Client: A glutamate sits on a strand of my target, just past a loop carrying leucine, proline, leucine and lysine. The protein is a lipoprotein SmpA/OmlA domain-containing protein from Candidatus Methylophosphatis roskildensis.

Target: MRTFTALFAVLATLLGGCTDRPDLQLRLKPGVSTGFDVREAMGTPSMEWKNADGSTTWEFTRMPAGKRNYMATVGADNILREFTQVVSEENFAKVTTGMGKDELRRLLGKPTNTMRLPLKPEDVWSWAYDDVFPREMFFDVTLNNDGKVISTGQRNEYRG

Starting minibinder, 64 residues: SAEELIEAPKRYLRKLERRVEELERRLAAAGNRDEAIRDELDEVKRQFHVFRGYLQREIARHAQ

Predicted complex (target, then binder):
């Protein structure tokens, strides 16, 4: 039986692929690279935001999901302005109570995992980071039923 | 209440621990080659760790 996953992989390859190109990524330079250069290096963005100043921000998620999320901002002139790996302690510190889901995603990118809590009308969004075997670190964000941040915390776990 | 904040969540965590142990036994009996059992085991472990982290934060928050 052919798996759905195998079909997706073959189709993505035939359509120019969604594989990242680390060699091309190293060559991305703000002020120089274009939106085409970004997409060639990074593949298909997982999210897109149109900003008030006419620029566009793209999210690129890497494997494993949520450990390396990149945001690329391209001006209306199609020139790269900023390219940043956003899963970082600097950005964790910017998460505040009352922040909504969209603002949270724009700040950190796609979470590694989400969980609807049993017994509580709340969700937890988690980003894996700083993975030094056998320890794995997570940044957890608890959201209330309105999708607003009510708490954050860091957690470590051991891979067994 | 203490039942809602501490005791019911603790009982749920113990339920997950027992489920992990059951799945580990089943995976070993399958020679560690059952992908469906491995996927469920990974998911239950993830749920345990996330929920325990949440509970620890809630307990600390209510202590303040």
């Amino acid at each position: 039986m052919r798996t759905f996953t195998a079909l997706f992989a073959v189709l993505a390859t035939l359509l120019g692929g969604c594989t990242d190109r680390p060699d091309l990524q190293l060559r991305l330079k703000p002020g120089v690279s274009t939106g085409f250069d970004v997409r060639e290096a990074m593949g298909t963005p997982s999210m897109e935001w149109k900003n008030a100043d006419g620029s566009t921000t793209w999210e690129f998620t890497r494997m494993p999901a949520g450990k390396r999320n990149y945001m690329a901002t391209v001006g209306a002139d199609n020139i790269l302005r900023e390219f940043t790996q956003v899963v970082s302690e600097e950005n964790f510190a910017k998460v505040t109570t009352g922040m909504g889901k969209d603002e949270l995603r724009r700040l950190l990118g796609k979470p590694t995992n989400t969980m609807r809590l049993p017994l509580k009308p709340e969700d937890v969004w988690s980003w894996a980071y700083d993975d030094v075997f056998p320890r794995e670190m997570f940044f957890d964000v608890t959201l209330n039923n309105d999708g607003k941040v009510i708490s954050t915390g860091q957690r470590n776990e051991y891979r067994g | 209440s203490a039942e809602e904040l501490i005791e019911a969540p603790k009982r749920y965590l113990r339920k997950l621990e027992r489920r992990v142990e059951e799945l580990e036994r089943r995976l070993a009996a399958a020679g560690n080659r059952d992908e469906a059992i491995r996927d469920e085991l990974d998911e239950v472990k993830r749920q345990f760790h996330v929920f325990r982290g949440y509970l620890q934060r809630e307990i600390a928050r209510h202590a303040q």

How do they meet?

Consultant: That glutamate, E122, hydrogen-bonds to the binder's Y54. The binder's second helix lies across the target's strands, while its first meets the loop at P118 and L119. All structures here, and all verdicts on binding, come from computation rather than measurement. Each mutant is built on, and compared with, the best design so far, called the reference.

Client: Is P9→Y with H49→N favourable or unfavourable for binding?

Consultant: Strongly unfavourable, as predicted. Originally, P9 in the first helix touches the target's L119, and H49 in the second hydrogen-bonds to its E157. The mutant has no reliable docking, and either mutation could be responsible.

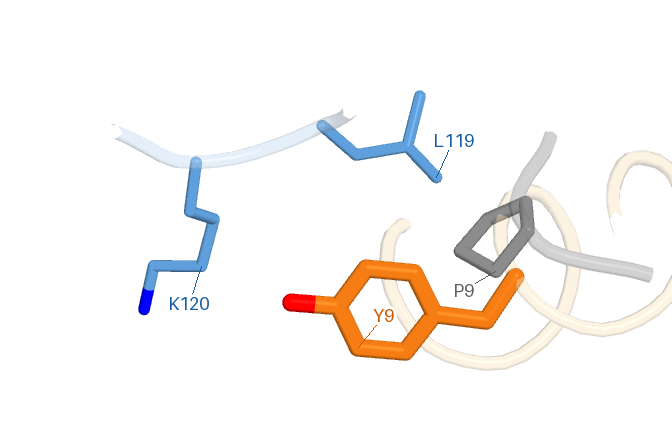
P9→Y near the target's L119 and K120, with the old side chain gray, the new orange and target residues blue. The close-ups each come from a single predicted structure, whose polar contacts are dashed; the discussion ignores those that don't recur across predictions.

Client: What does H49→N do alone?

Consultant: Predicted binding strengthens, and this becomes the reference. Asparagine still touches the target's E157 but loses the hydrogen bond, so the contacts don't explain the gain. It does suggest that tyrosine caused the previous loss.

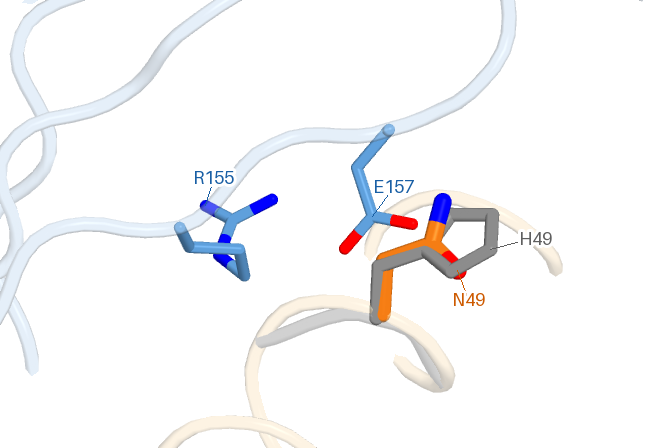
H49→N beside the target's R155 and E157.

Client: Where does Q47→I with Y54→R stand?

Consultant: Far behind in the predictions, with no dependable placement. In the reference's second helix, Q47 rests against the target's M115, while Y54 contacts L117 and T142 besides bonding to E122. Arginine might complement that glutamate but lacks the ring; its effect can't be separated from isoleucine's.

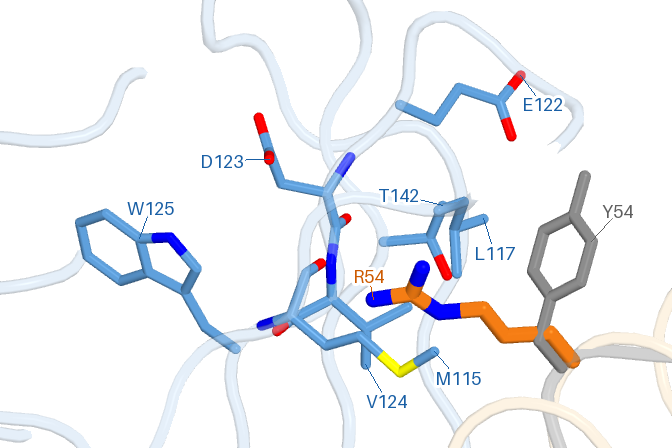
Y54→R overlaid on the earlier pose, near the target's L117, E122 and T142.

Client: Does Y12→W with N49→I make a better binder?

Consultant: No, a much poorer one is predicted. The first helix's Y12 normally meets the target's P118, and N49 meets E157, but this mutant finds no convincing fit. Tryptophan may be too bulky, or isoleucine ill suited to a charged neighbour.

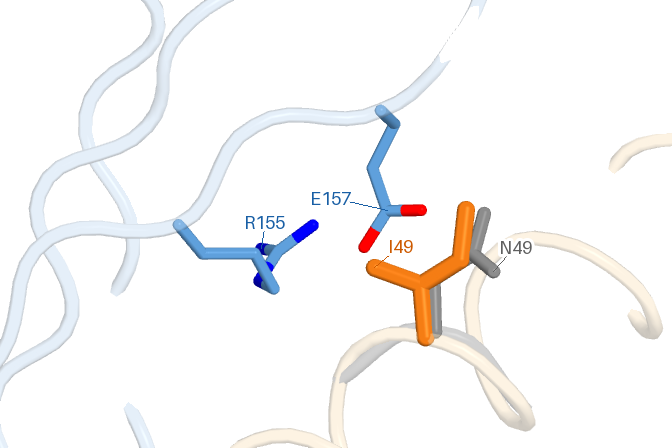
N49→I overlaid on the earlier pose, beside the target's R155 and E157.

Client: Is R46→M with Q47→K favourable?

Consultant: Favourable by prediction, and both carry forward. These second-helix positions keep their respective target partners, N113 and M115. The binder's Y12 and F51 now also reach M115, and its R57 reaches G153. That suggests snugger seating, though neither mutation can take sole credit.

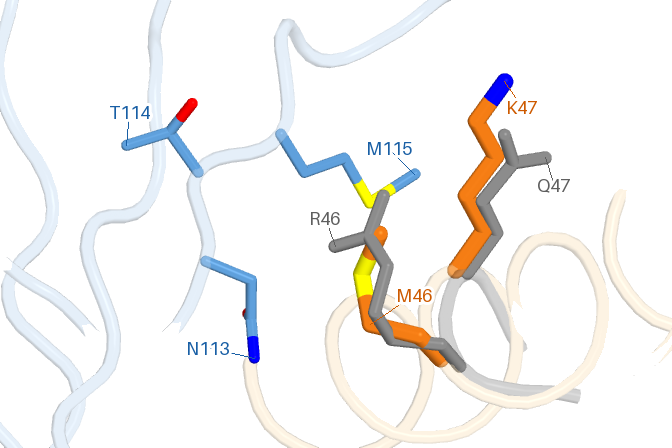
R46→M and Q47→K beside the target's N113, T114 and M115.

Client: What consequence does R26→E have?

Consultant: Essentially none is predicted, so the reference stays. This first-helix position makes no lasting target contact with either side chain, which probably explains why reversing its charge matters little.

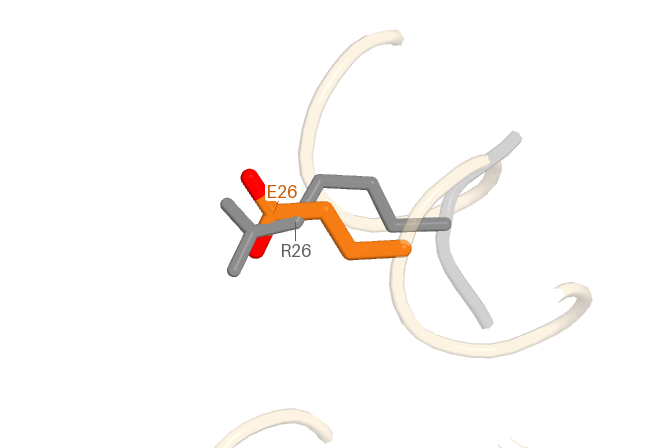
R26→E, with no target residue close enough to draw.

Client: How does F51→L compare with the reference?

Consultant: It falls behind in predicted binding. From the second helix, F51 spans the target's M115, L117 and P118; leucine keeps only P118. The binder's Y12 also loses M115, although Y54 gains K120. Leucine seems too small to cover this hydrophobic patch.

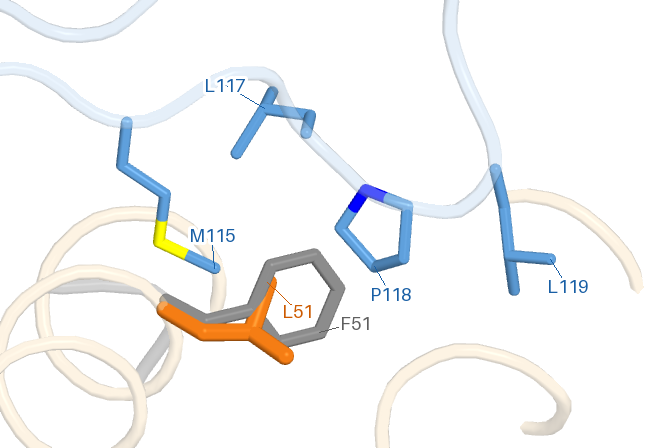
F51→L facing the target's M115, L117 and P118.

Client: Is the Y12→L version a better binder?

Consultant: No, it is predicted to be far poorer. Tyrosine lies against the target's M115 and P118, whereas the leucine mutant has no trustworthy docking. Aromatic rings stack well against proline, and leucine may lack the necessary shape and reach.

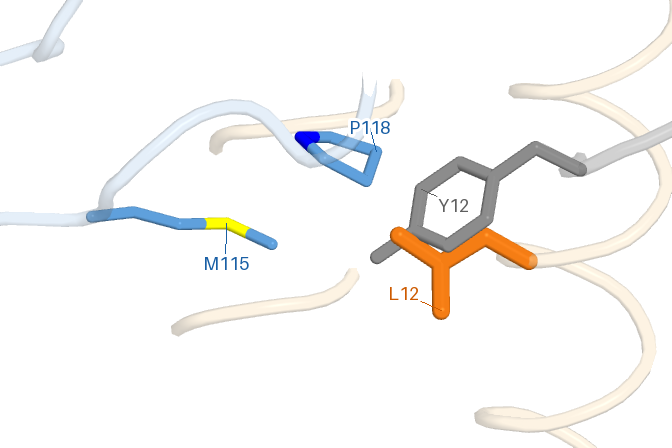
Y12→L near the target's M115 and P118.

Client: Is E58→M favourable or unfavourable?

Consultant: Unfavourable, according to the model. E58, late in the second helix, forms a salt bridge with the target's K120. Methionine only grazes that lysine, so the lost charge pairing is the likely cost.

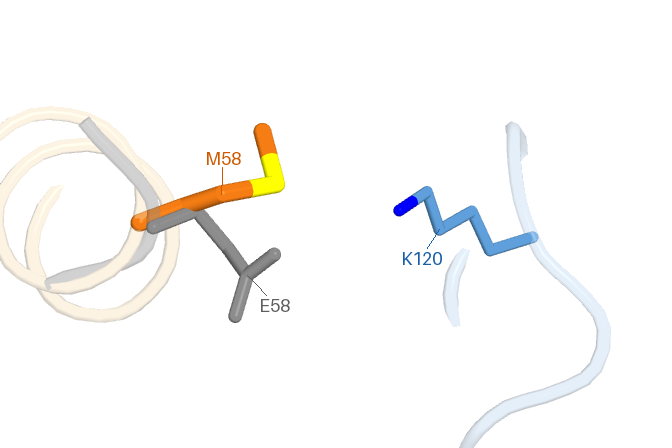
E58→M beside the target's K120.

Client: What does Y54→F do to binding?

Consultant: Predicted binding weakens sharply, and the binder's placement becomes uncertain. Phenylalanine retains a ring that could meet the target's L117 and T142, but lacks the hydroxyl that bonds to E122. That hydrogen bond therefore looks like an anchor.

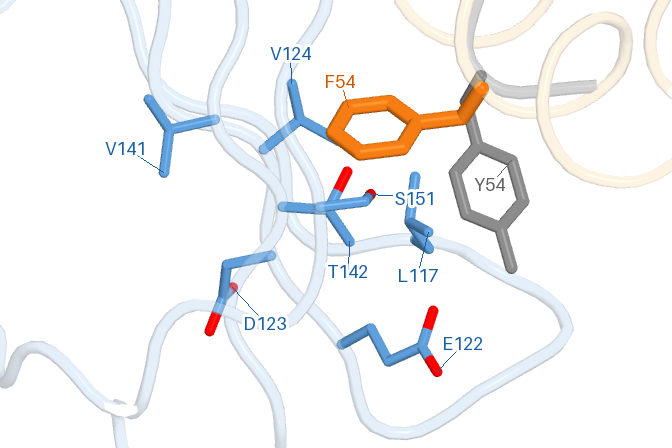
Y54→F overlaid on the earlier pose, near the target's L117, E122 and T142.

Client: Where does Y54→L with R57→L stand?

Consultant: Far behind, as modelled, with no credible fit. Leucines can reproduce neither Y54's bond to the target's E122 nor the salt bridge from the second helix's R57 to its D140. Since changing Y54 alone is already so costly, R57's share remains unknown.

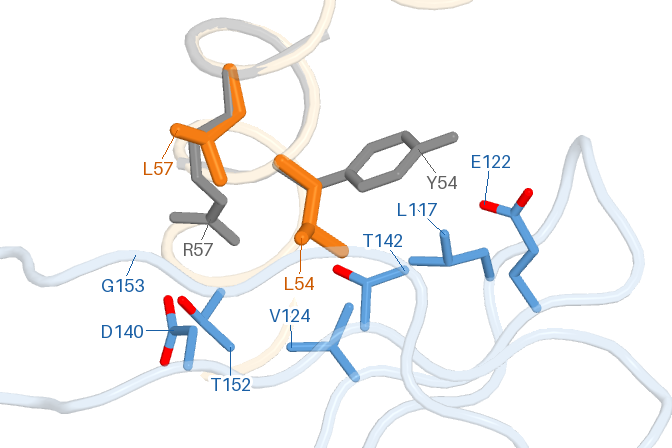
Y54→L and R57→L overlaid on the earlier pose, near the target's L117, E122, D140 and G153.

Client: Does F51→E give a better binder?

Consultant: No, the prediction is far poorer, without a settled docking. A carboxylate replaces the ring covering the target's M115, L117 and P118. Burying charge against those nonpolar side chains is probably expensive.

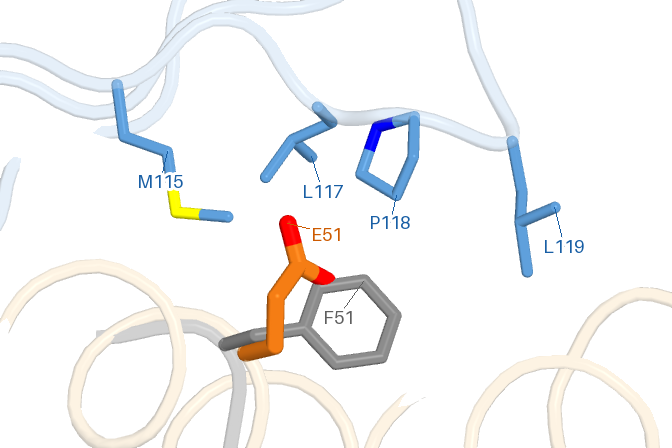
F51→E overlaid on the earlier pose, facing the target's M115, L117 and P118.

Client: Is P9→E with H62→A favourable?

Consultant: It is predicted to be, and becomes the reference. E9 keeps proline's contact with the target's L119. The binder's L5 now reaches L119 and K120, and Y54 adds a hydrogen bond to K120. Position 62, near the second helix's end, has no steady contact either way. Removing proline may let the first helix settle against the loop, but neither mutation is isolated.

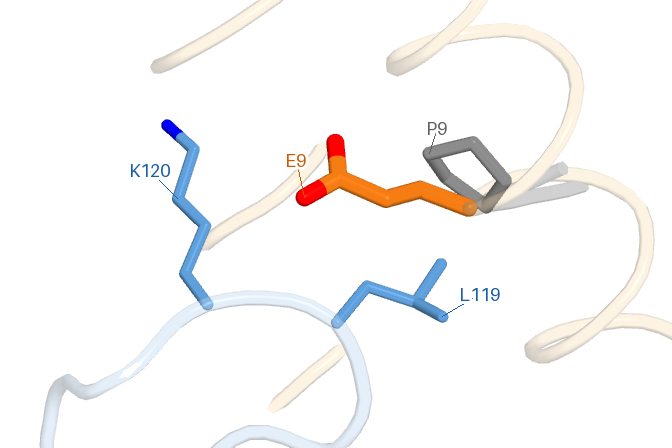
P9→E beside the target's L119 and K120.

Client: What consequence does E17→Q with K47→Q have?

Consultant: Predicted binding is about unchanged, so neither is kept. Position 17, in the first helix, stays clear of the target, and glutamine at 47 touches the target's M115 as lysine does. A positive charge there appears dispensable.

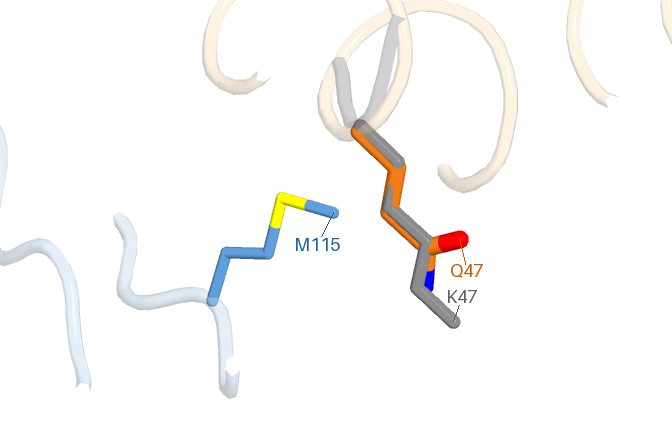
K47→Q beside the target's M115.

Client: Where does V50→F stand against the reference?

Consultant: Far behind in predicted binding. V50, in the second helix, nestles against the target's M115 and V124. Phenylalanine also reaches L117 and R155, but the binder loses Y54's bond to E122, R52's salt bridge to E157 and M46's contact with N113. Its R57 gains a backbone bond to the target's Q154, yet approaches the like-charged R155. The ring seems to wedge the helix out of position.

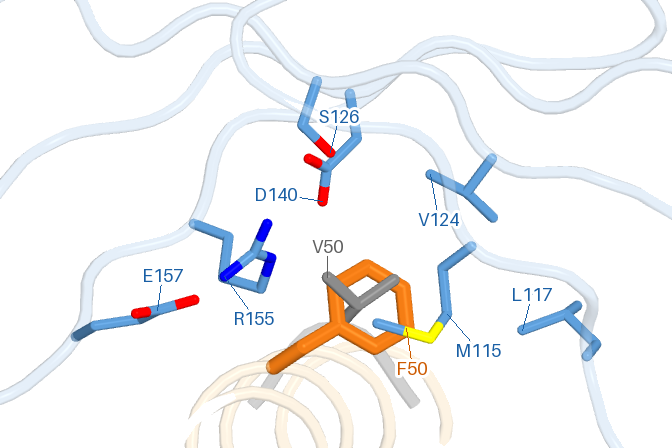
V50→F among the target's M115, L117, V124 and R155.

Client: Is the E9→K version a better binder?

Consultant: No, it is expected to be far poorer. Glutamate rests against the target's L119, while the lysine mutant has no reliable placement. Repulsion from the target's nearby K120 is plausible, though E9 shows no salt bridge to it.

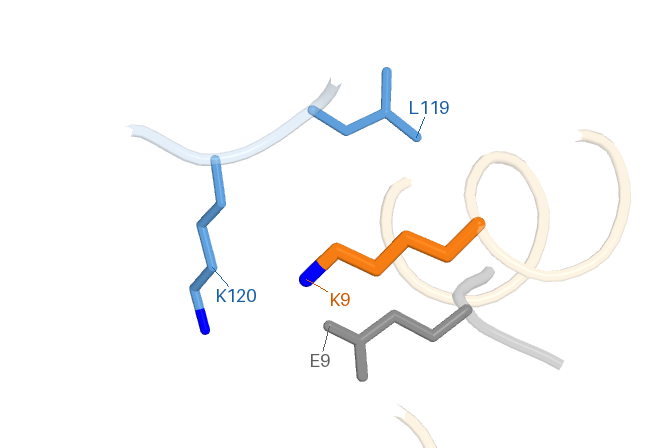
E9→K near the target's L119 and K120.

Client: Is E9→D with N49→V favourable or unfavourable?

Consultant: Strongly unfavourable in the predictions. Valine still contacts the target's E157, but the shorter aspartate scarcely reaches L119, and the binder's L5 loses both L119 and K120. This suggests that charge alone is insufficient at position 9, although valine may contribute to the loss.

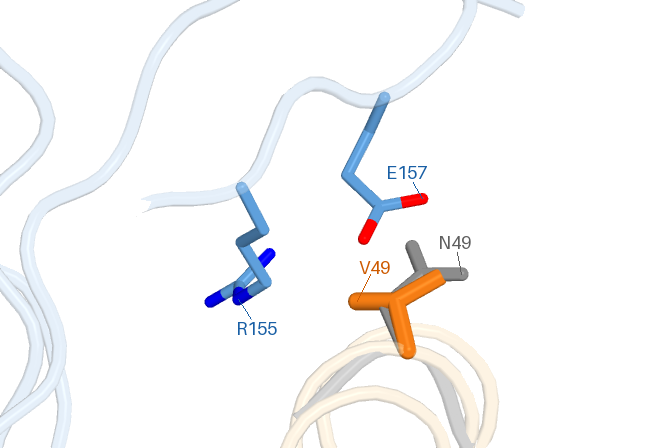
N49→V beside the target's R155 and E157.

Client: Which design comes out best overall?

Consultant: The one carrying P9→E, R46→M, Q47→K, H49→N and H62→A. It is predicted to bind far better than the start, with a confidently modelled interface.

Its sequence: SAEELIEAEKRYLRKLERRVEELERRLAAAGNRDEAIRDELDEVKMKFNVFRGYLQREIARAAQ

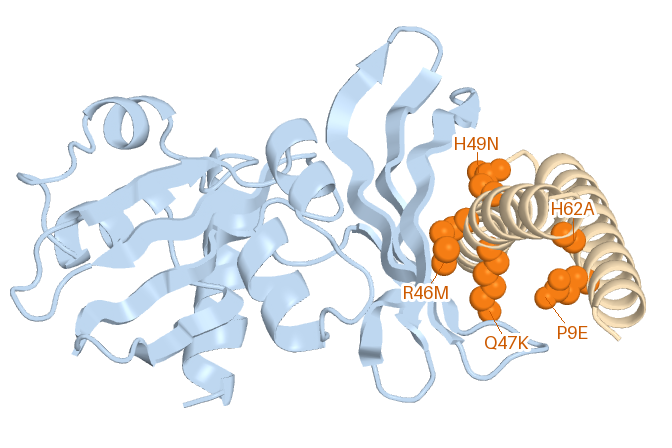
The final complex, with the target pale blue, the binder pale orange and side chains differing from the start as orange spheres.

Client: So what does this target want from a binder?

Consultant: The predictions favour aromatic rings against its hydrophobic patch of M115, L117 and P118, supplied by the binder's F51 and Y12. They favour a small valine at binder position 50, against M115 and V124, and tyrosine at 54, whose hydroxyl can bond to the target's E122.

At the loop, they favour the binder's L5 and E9 against L119, and E58 pairing with K120. The binder's R52 and R57 complement the target's E157 and D140, though neither is changed alone. Asparagine is preferred to histidine at binder position 49, and methionine at 46 sits well alongside lysine or glutamine at 47.

On the binder, the predictions argue against leucine at 12 or 51, glutamate at 51, bulk at 50, losing the hydroxyl at 54 or the charge at 58, and lysine, or probably tyrosine, at 9.